Tuning a minibinder against divalent cation tolerance protein

The target is divalent cation tolerance protein: MFSAVYVIARDMEEAGRIARYLVEERLIACANLFVVSSVYRWEGNIEEGSEVAMICKTRTELVPAAIRRIKELHSYEIPCITSWRIADGHGPYLEWVGKETGRQ

The starting design is a 91-residue minibinder: GDAEERERRRNERIERRLRAALERALPDVDVEIDVTDEHANVALLVPEGDGVRRLPLGFDARAFDRDEERALEEAVAKARRAVEWARAAAQ

The two are predicted to dock like this:
Amino acid sequence: MFSAVYVIARDMEEAGRIARYLVEERLIACANLFVVSSVYRWEGNIEEGSEVAMICKTRTELVPAAIRRIKELHSYEIPCITSWRIADGHGPYLEWVGKETGRQ
Amino acid sequence: GDAEERERRRNERIERRLRAALERALPDVDVEIDVTDEHANVALLVPEGDGVRRLPLGFDARAFDRDEERALEEAVAKARRAVEWARAAAQ
Repeated sequence: MFSAVYVIARDMEEAGRIARYLVEERLIACANLFVVSSVYRWEGNIEEGSEVAMICKTRTELVPAAIRRIKELHSYEIPCITSWRIADGHGPYLEWVGKETGRQ
Repeated sequence: GDAEERERRRNERIERRLRAALERALPDVDVEIDVTDEHANVALLVPEGDGVRRLPLGFDARAFDRDEERALEEAVAKARRAVEWARAAAQ
């Protein structure tokens, strides 16, 4: 079973740093990083700004550990971290995700 | 210029205050700290057996500008939780 973990980071430096540590620690196999425009309500006001989204791929069983590590690495007090089950995918790719995550 | 020098001094102050707070809270853990205008990156060097486990953490440097004491308290709390989890996982 595999899942995507969606994270919003403040900038590309933070996103890249988080992704590198998560890959090194084998909590994710990879992350796609891209700039987004964020719109949200904060303290009564609608805020807008540029942020960086991350789509990380990992085993579903590692999602709780990945979320905990992301919180530790993340600069935000309440970061956006959500996960989605990958319902279907290219078999060899998902096998690779499994091989690159977890203990060897 | 003057703005760049103020930011360097501010970043150095954040590093000193953060190091002091973390070392006081976790006396057996050495710390590596790198502060930029926007990020305060920390690595905790946690004793594990005969070696050291390097445990990176991230913090918002701007939070120190808004409320330094709260930012320090939250940094200590986050670091303590991370060490607690790392030690529990090693058992």

The site on the target combines helical residues, including E14, R17, Y21, R68, R69 and E72, with loop residues such as R10, D11, S75 and E77. The binder lays its third strand along this highly charged surface, making backbone hydrogen bonds. Its second strand reaches the target's D11, E14 and R17, while its third helix faces R68, E72 and E77. All structures and binding effects here are computed rather than measured.

Mutant 1. Should D60Q be avoided? Prediction: Yes, binding is expected to drop. In the starting design, D60 on the binder's third strand forms a salt bridge with target R10 and rests against S75. Glutamine removes the charge and lengthens the side chain, but the mutant has no reliable bound arrangement, so contacts cannot tell us which change matters.

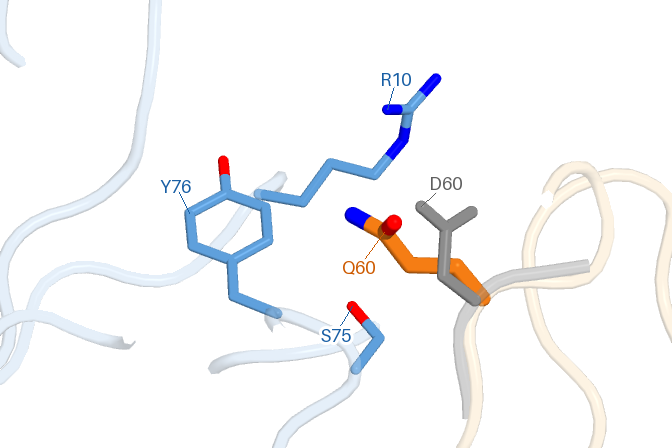
D60Q with the old side chain in gray, the new one in orange, and target residues R10, S75 and Y76 in blue. Each close-up shows one of several predicted models, with close polar atoms joined by dashes; the text follows the consensus of the predictions, so the two can differ.

Mutant 2. Which label fits D60N: beneficial, detrimental or neutral? Prediction: Neutral, so the start remains the running best. Asparagine gives up the salt bridge and only grazes target R10 and S75, while binder N41 gains a hydrogen bond to target R17. Since asparagine is also uncharged, glutamine's problem may be its extra length.

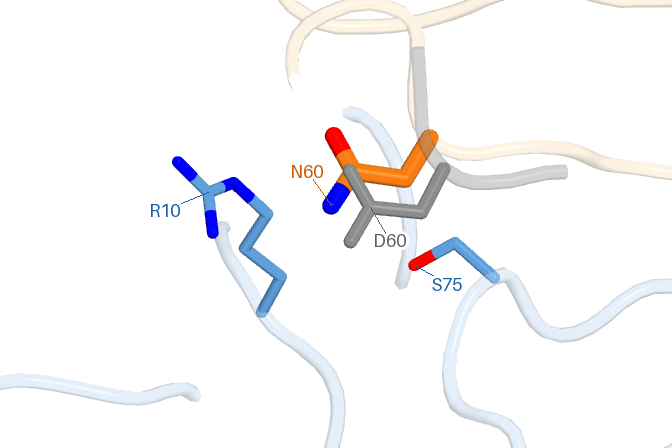
D60N beside target R10 and S75.

Mutant 3. How would G58V change the binder's engagement with the target? Prediction: It weakens the modelled engagement. G58, on the third strand, hydrogen bonds backbone to backbone with target E72 and L73. With valine, the binder cannot be placed with confidence. Glycine's lack of a side chain may be what lets the chains approach so closely.

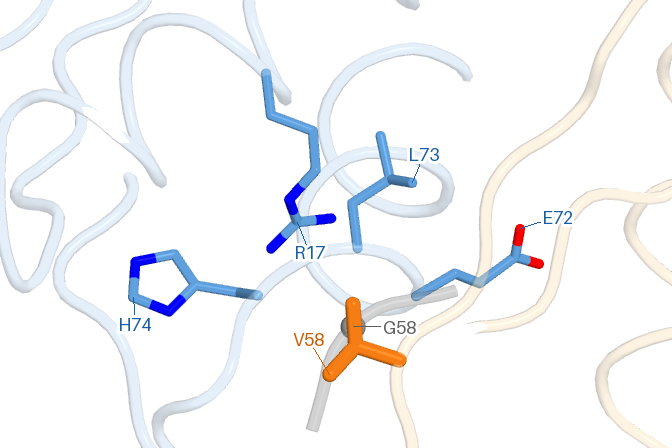
G58V with target R17, E72, L73 and H74.

Mutant 4. Would A86R bind better or worse than the running best? Prediction: Far better, as computed. A86, on the third helix, has no lasting contact with the target, whereas arginine reaches target E72 and forms a salt bridge. That pairing apparently outweighs both the nearby positive charge of target R69 and the loss of hydrogen bonds from binder R54 to target Y21 and binder G58 to target L73. A86R is carried forward.

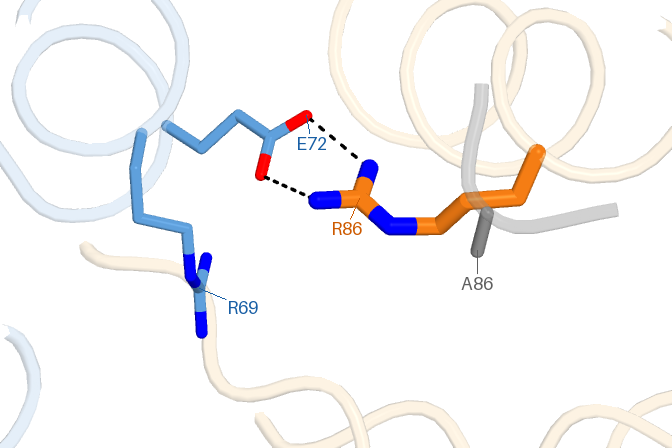
A86R with target R69 and E72.

Mutant 5. Is R54I something I'd regret ordering? Prediction: Probably; computed binding gets much worse. In the running best, third-strand R54 only brushes target Y21. Isoleucine keeps no consistent target contact, although binder G58 regains its backbone bond to target L73. These small shifts do not explain so large a loss.

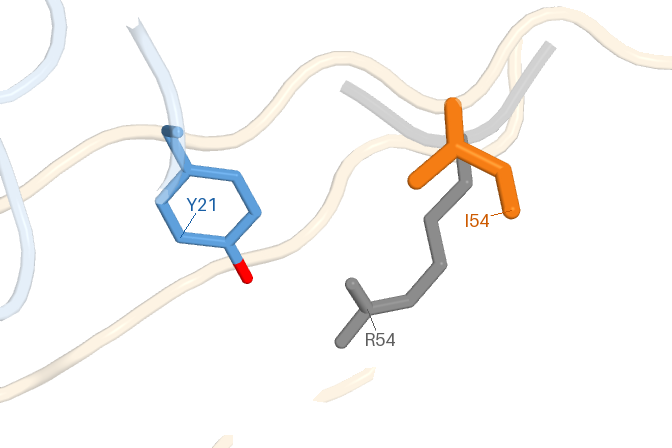
R54I beside target Y21.

Mutant 6. Should A82G be avoided? Prediction: Yes, modelled binding drops. The methyl group of A82, on the third helix, sits against target E72, and glycine leaves only a trace of that contact. Lost packing is a plausible cause, and glycine's flexibility may also loosen the helix.

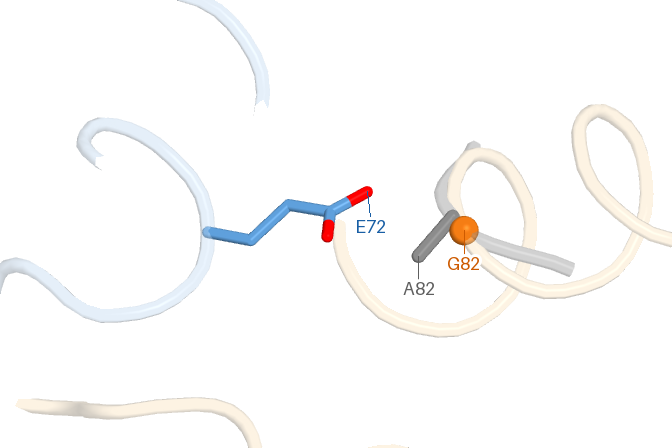
A82G beside target E72.

Mutant 7. Is L55A beneficial, detrimental or neutral? Prediction: Detrimental. L55, on the third strand, lightly touches target R69 and E72, and alanine keeps only the faint contact with R69. So little changes at the interface that the cause may lie in how leucine supports the binder's own fold.

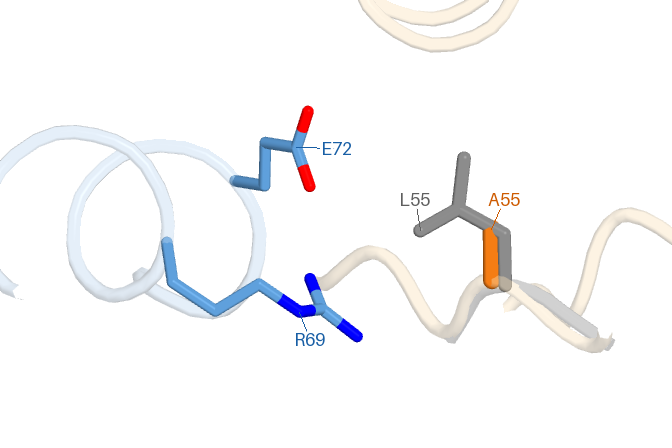
L55A with target R69 and E72.

Mutant 8. How would E74R change engagement with the target? Prediction: It is expected to strengthen it. E74, on the binder's third helix, holds a negative charge close to target E77. Arginine instead lies against E77 and forms a salt bridge, probably turning repulsion into attraction. Binder R54 also recovers its hydrogen bond to target Y21. E74R joins A86R in the running best.

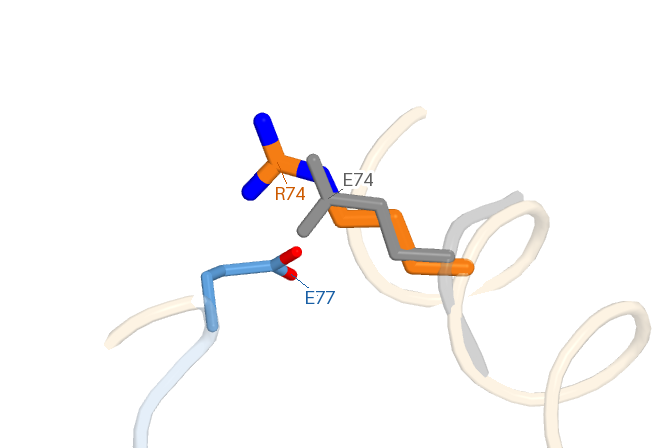
E74R beside target E77.

Mutant 9. Would L57H bind better or worse than the running best? Prediction: Far worse, as modelled. L57, on the third strand, hydrogen bonds through its backbone to target R17 and nestles against E72. The histidine mutant yields no trustworthy placement on the target. A polar ring may fit poorly in the space leucine fills.

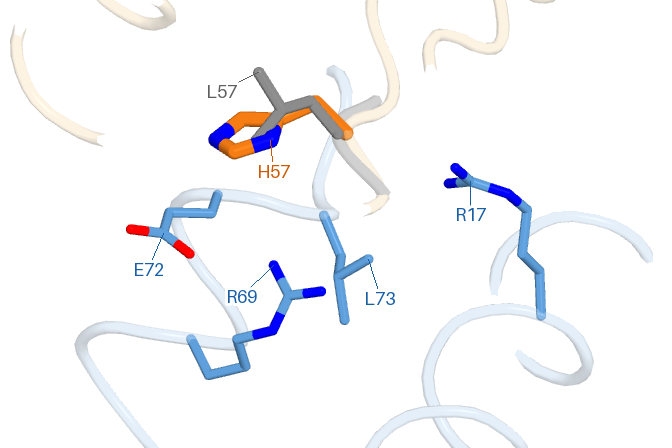
L57H laid onto the earlier design's pose, with target R17, R69, E72 and L73.

Mutant 10. Would I regret ordering L57F? Prediction: Probably; expected binding falls sharply. Phenylalanine still leans on target E72, but the backbone hydrogen bond to target R17 disappears. Being hydrophobic is evidently not enough here, and the larger ring may nudge the strand out of position.

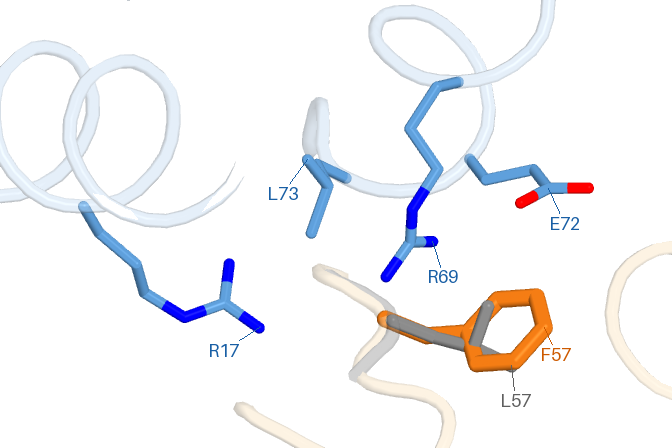
L57F with target R17, R69, E72 and L73.

Mutant 11. Should L57Q be avoided? Prediction: Yes, computed binding drops steeply. Glutamine also keeps the contact with target E72 and loses the backbone bond to R17, even as binder N41 gains a hydrogen bond to that arginine. With a flexible polar chain faring as poorly as the rings, the position seems to need both leucine's shape and its nonpolar character.

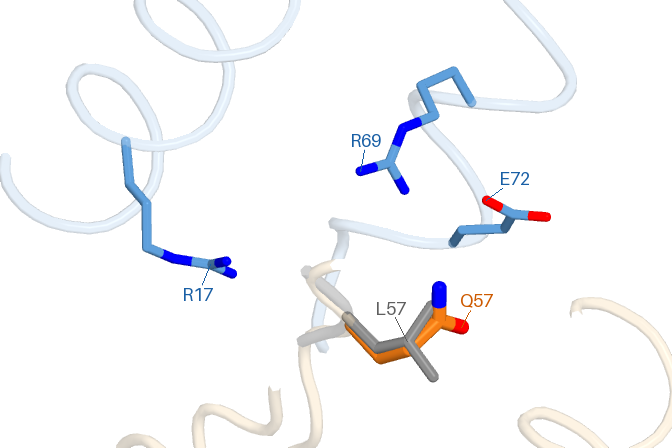
L57Q with target R17, R69 and E72.

Mutant 12. Which label fits A82T: beneficial, detrimental or neutral? Prediction: Strongly detrimental. Threonine meets target E72 as alanine does. Elsewhere, binder D60 loses its packing against target S75, and binder G58 regains its backbone bond to target L73. The branched side chain may shift the fit or suit the helix poorly. Together with A82G, this suggests alanine is about the size the spot allows.

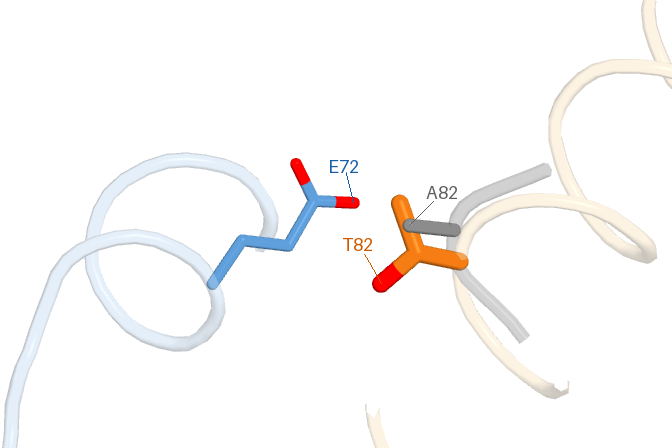
A82T beside target E72.

Mutant 13. How would R62W change the binder's engagement? Prediction: It leaves modelled engagement about the same. R62, on the second helix, sits near the like charge of target R10. Tryptophan removes that pairing and rests against R10. Binder E38 gains a backbone hydrogen bond to R10, while binder R54 loses its bond to target Y21. The effects may cancel, and the substitution is not kept.

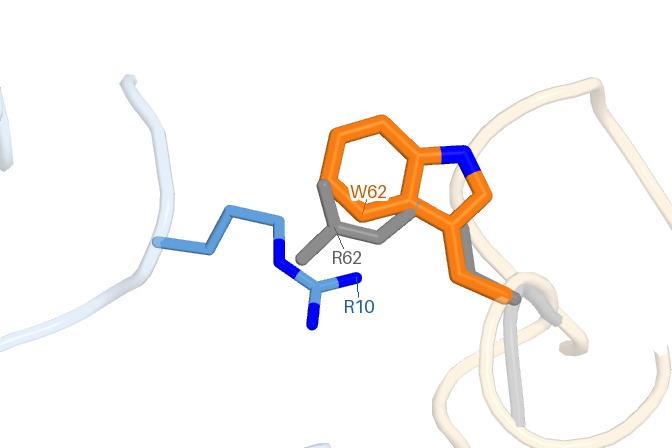
R62W beside target R10.

Mutant 14. Would K78Y bind better or worse than the running best? Prediction: It is expected to bind far worse. From the third helix, K78 hydrogen bonds to the backbone of target K71, E72 and H74, and also lies against E72. No dependable complex emerges with tyrosine. Lysine's charged tip suits a cluster of backbone carbonyls, a job that a rigid ring with one hydroxyl is unlikely to take over.

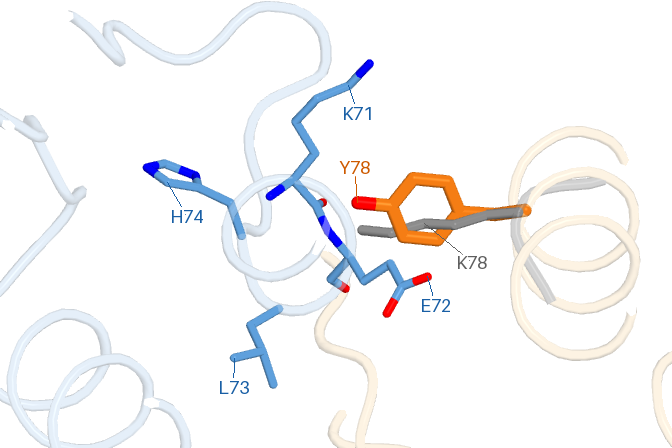
K78Y laid onto the earlier design's pose, with target K71, E72, L73 and H74.

Mutant 15. Is G58V something I'd regret ordering on top of A86R+E74R? Prediction: Probably; modelled binding gets much worse. Valine preserves glycine's backbone bond to target E72 and adds packing against L73. On the second strand, however, binder H39 loses its contacts with target D11 and E14, and binder N41 comes away from target R17. Making room for valine appears to disturb the neighboring part of the interface.

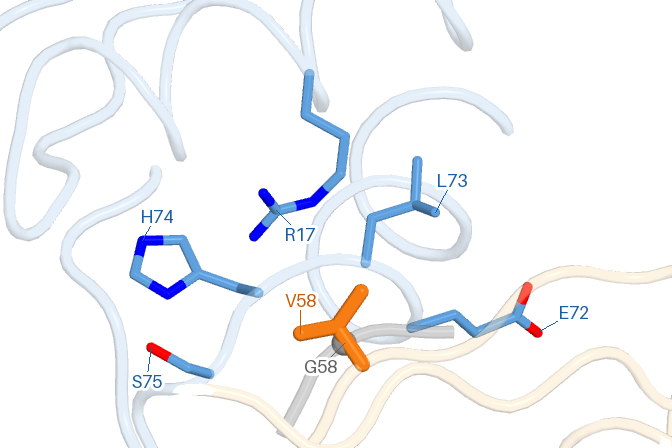
G58V with target R17, E72, L73, H74 and S75.

Mutant 16. Should H39Y be avoided? Prediction: No, it boosts computed binding. In the running best, second-strand H39 sits against target R10, E13 and E14 and hydrogen bonds to D11. Tyrosine retains all of this and extends the packing to D11 and S75, so its larger ring seems to fill the site better. H39Y is carried forward.

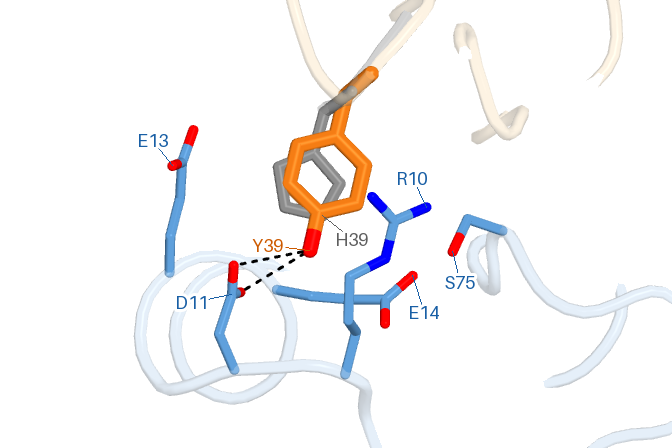
H39Y with target R10, D11, E13, E14 and S75.

Mutant 17. Is R86A beneficial, detrimental or neutral? Prediction: Detrimental. Returning this third-helix position to alanine removes the like-charge pairing with target R69, but also the salt bridge to E72, leaving no persistent contact. The bridge appears to remain worthwhile with E74R and H39Y in place, so R86 stays.

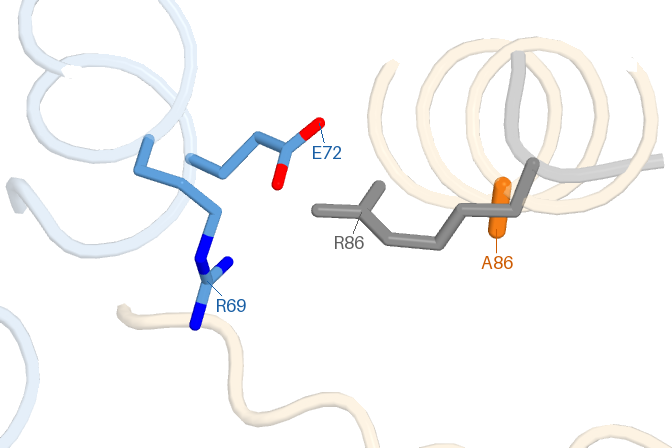
R86A with target R69 and E72.

The best design overall is H39Y+E74R+A86R, which has a confidently modelled interface and is predicted to bind far better than the start: GDAEERERRRNERIERRLRAALERALPDVDVEIDVTDEYANVALLVPEGDGVRRLPLGFDARAFDRDEERALERAVAKARRAVEWRRAAAQ

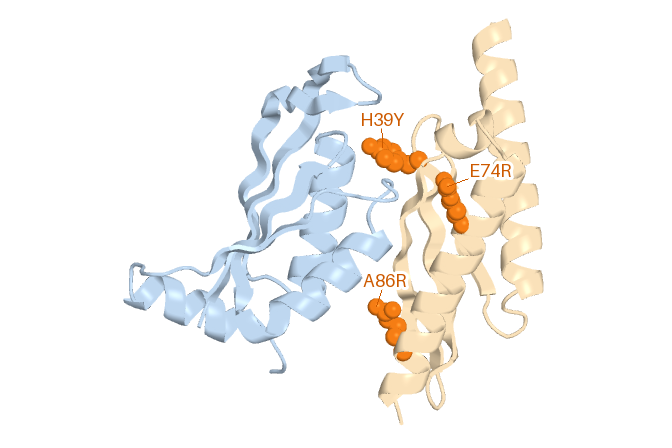
The whole final complex, with the target in pale blue, the binder in pale orange, and the side chains of H39Y+E74R+A86R as orange spheres.

So what does this target want from a binder? The predictions favor a third helix that brings positive side chains to the target's oxygens: R86 for target E72, R74 for target E77, and K78 for the backbone of target K71, E72 and H74. On the same helix, they prefer alanine at 82 to glycine or threonine. Binder W85 covers target R68, though no substitution tests it.

On the strands, the predictions favor tyrosine at 39, which combines broad packing with a hydrogen bond to target D11, and leucine at 57 followed by glycine at 58, whose backbones bond to target R17 and E72. Binder N41 and P56 add contacts but are also untested. R54 and L55 are worth keeping despite their light contacts, while asparagine at 60 and tryptophan at 62 are tolerated without gain.

The predictions argue against a negative charge facing target E77, tyrosine at binder position 78, glutamine at 60, valine at 58, and a ring or polar side chain at 57. Above all, they favor side chains that complement the target's acidic residues while leaving the close fit of the third strand undisturbed.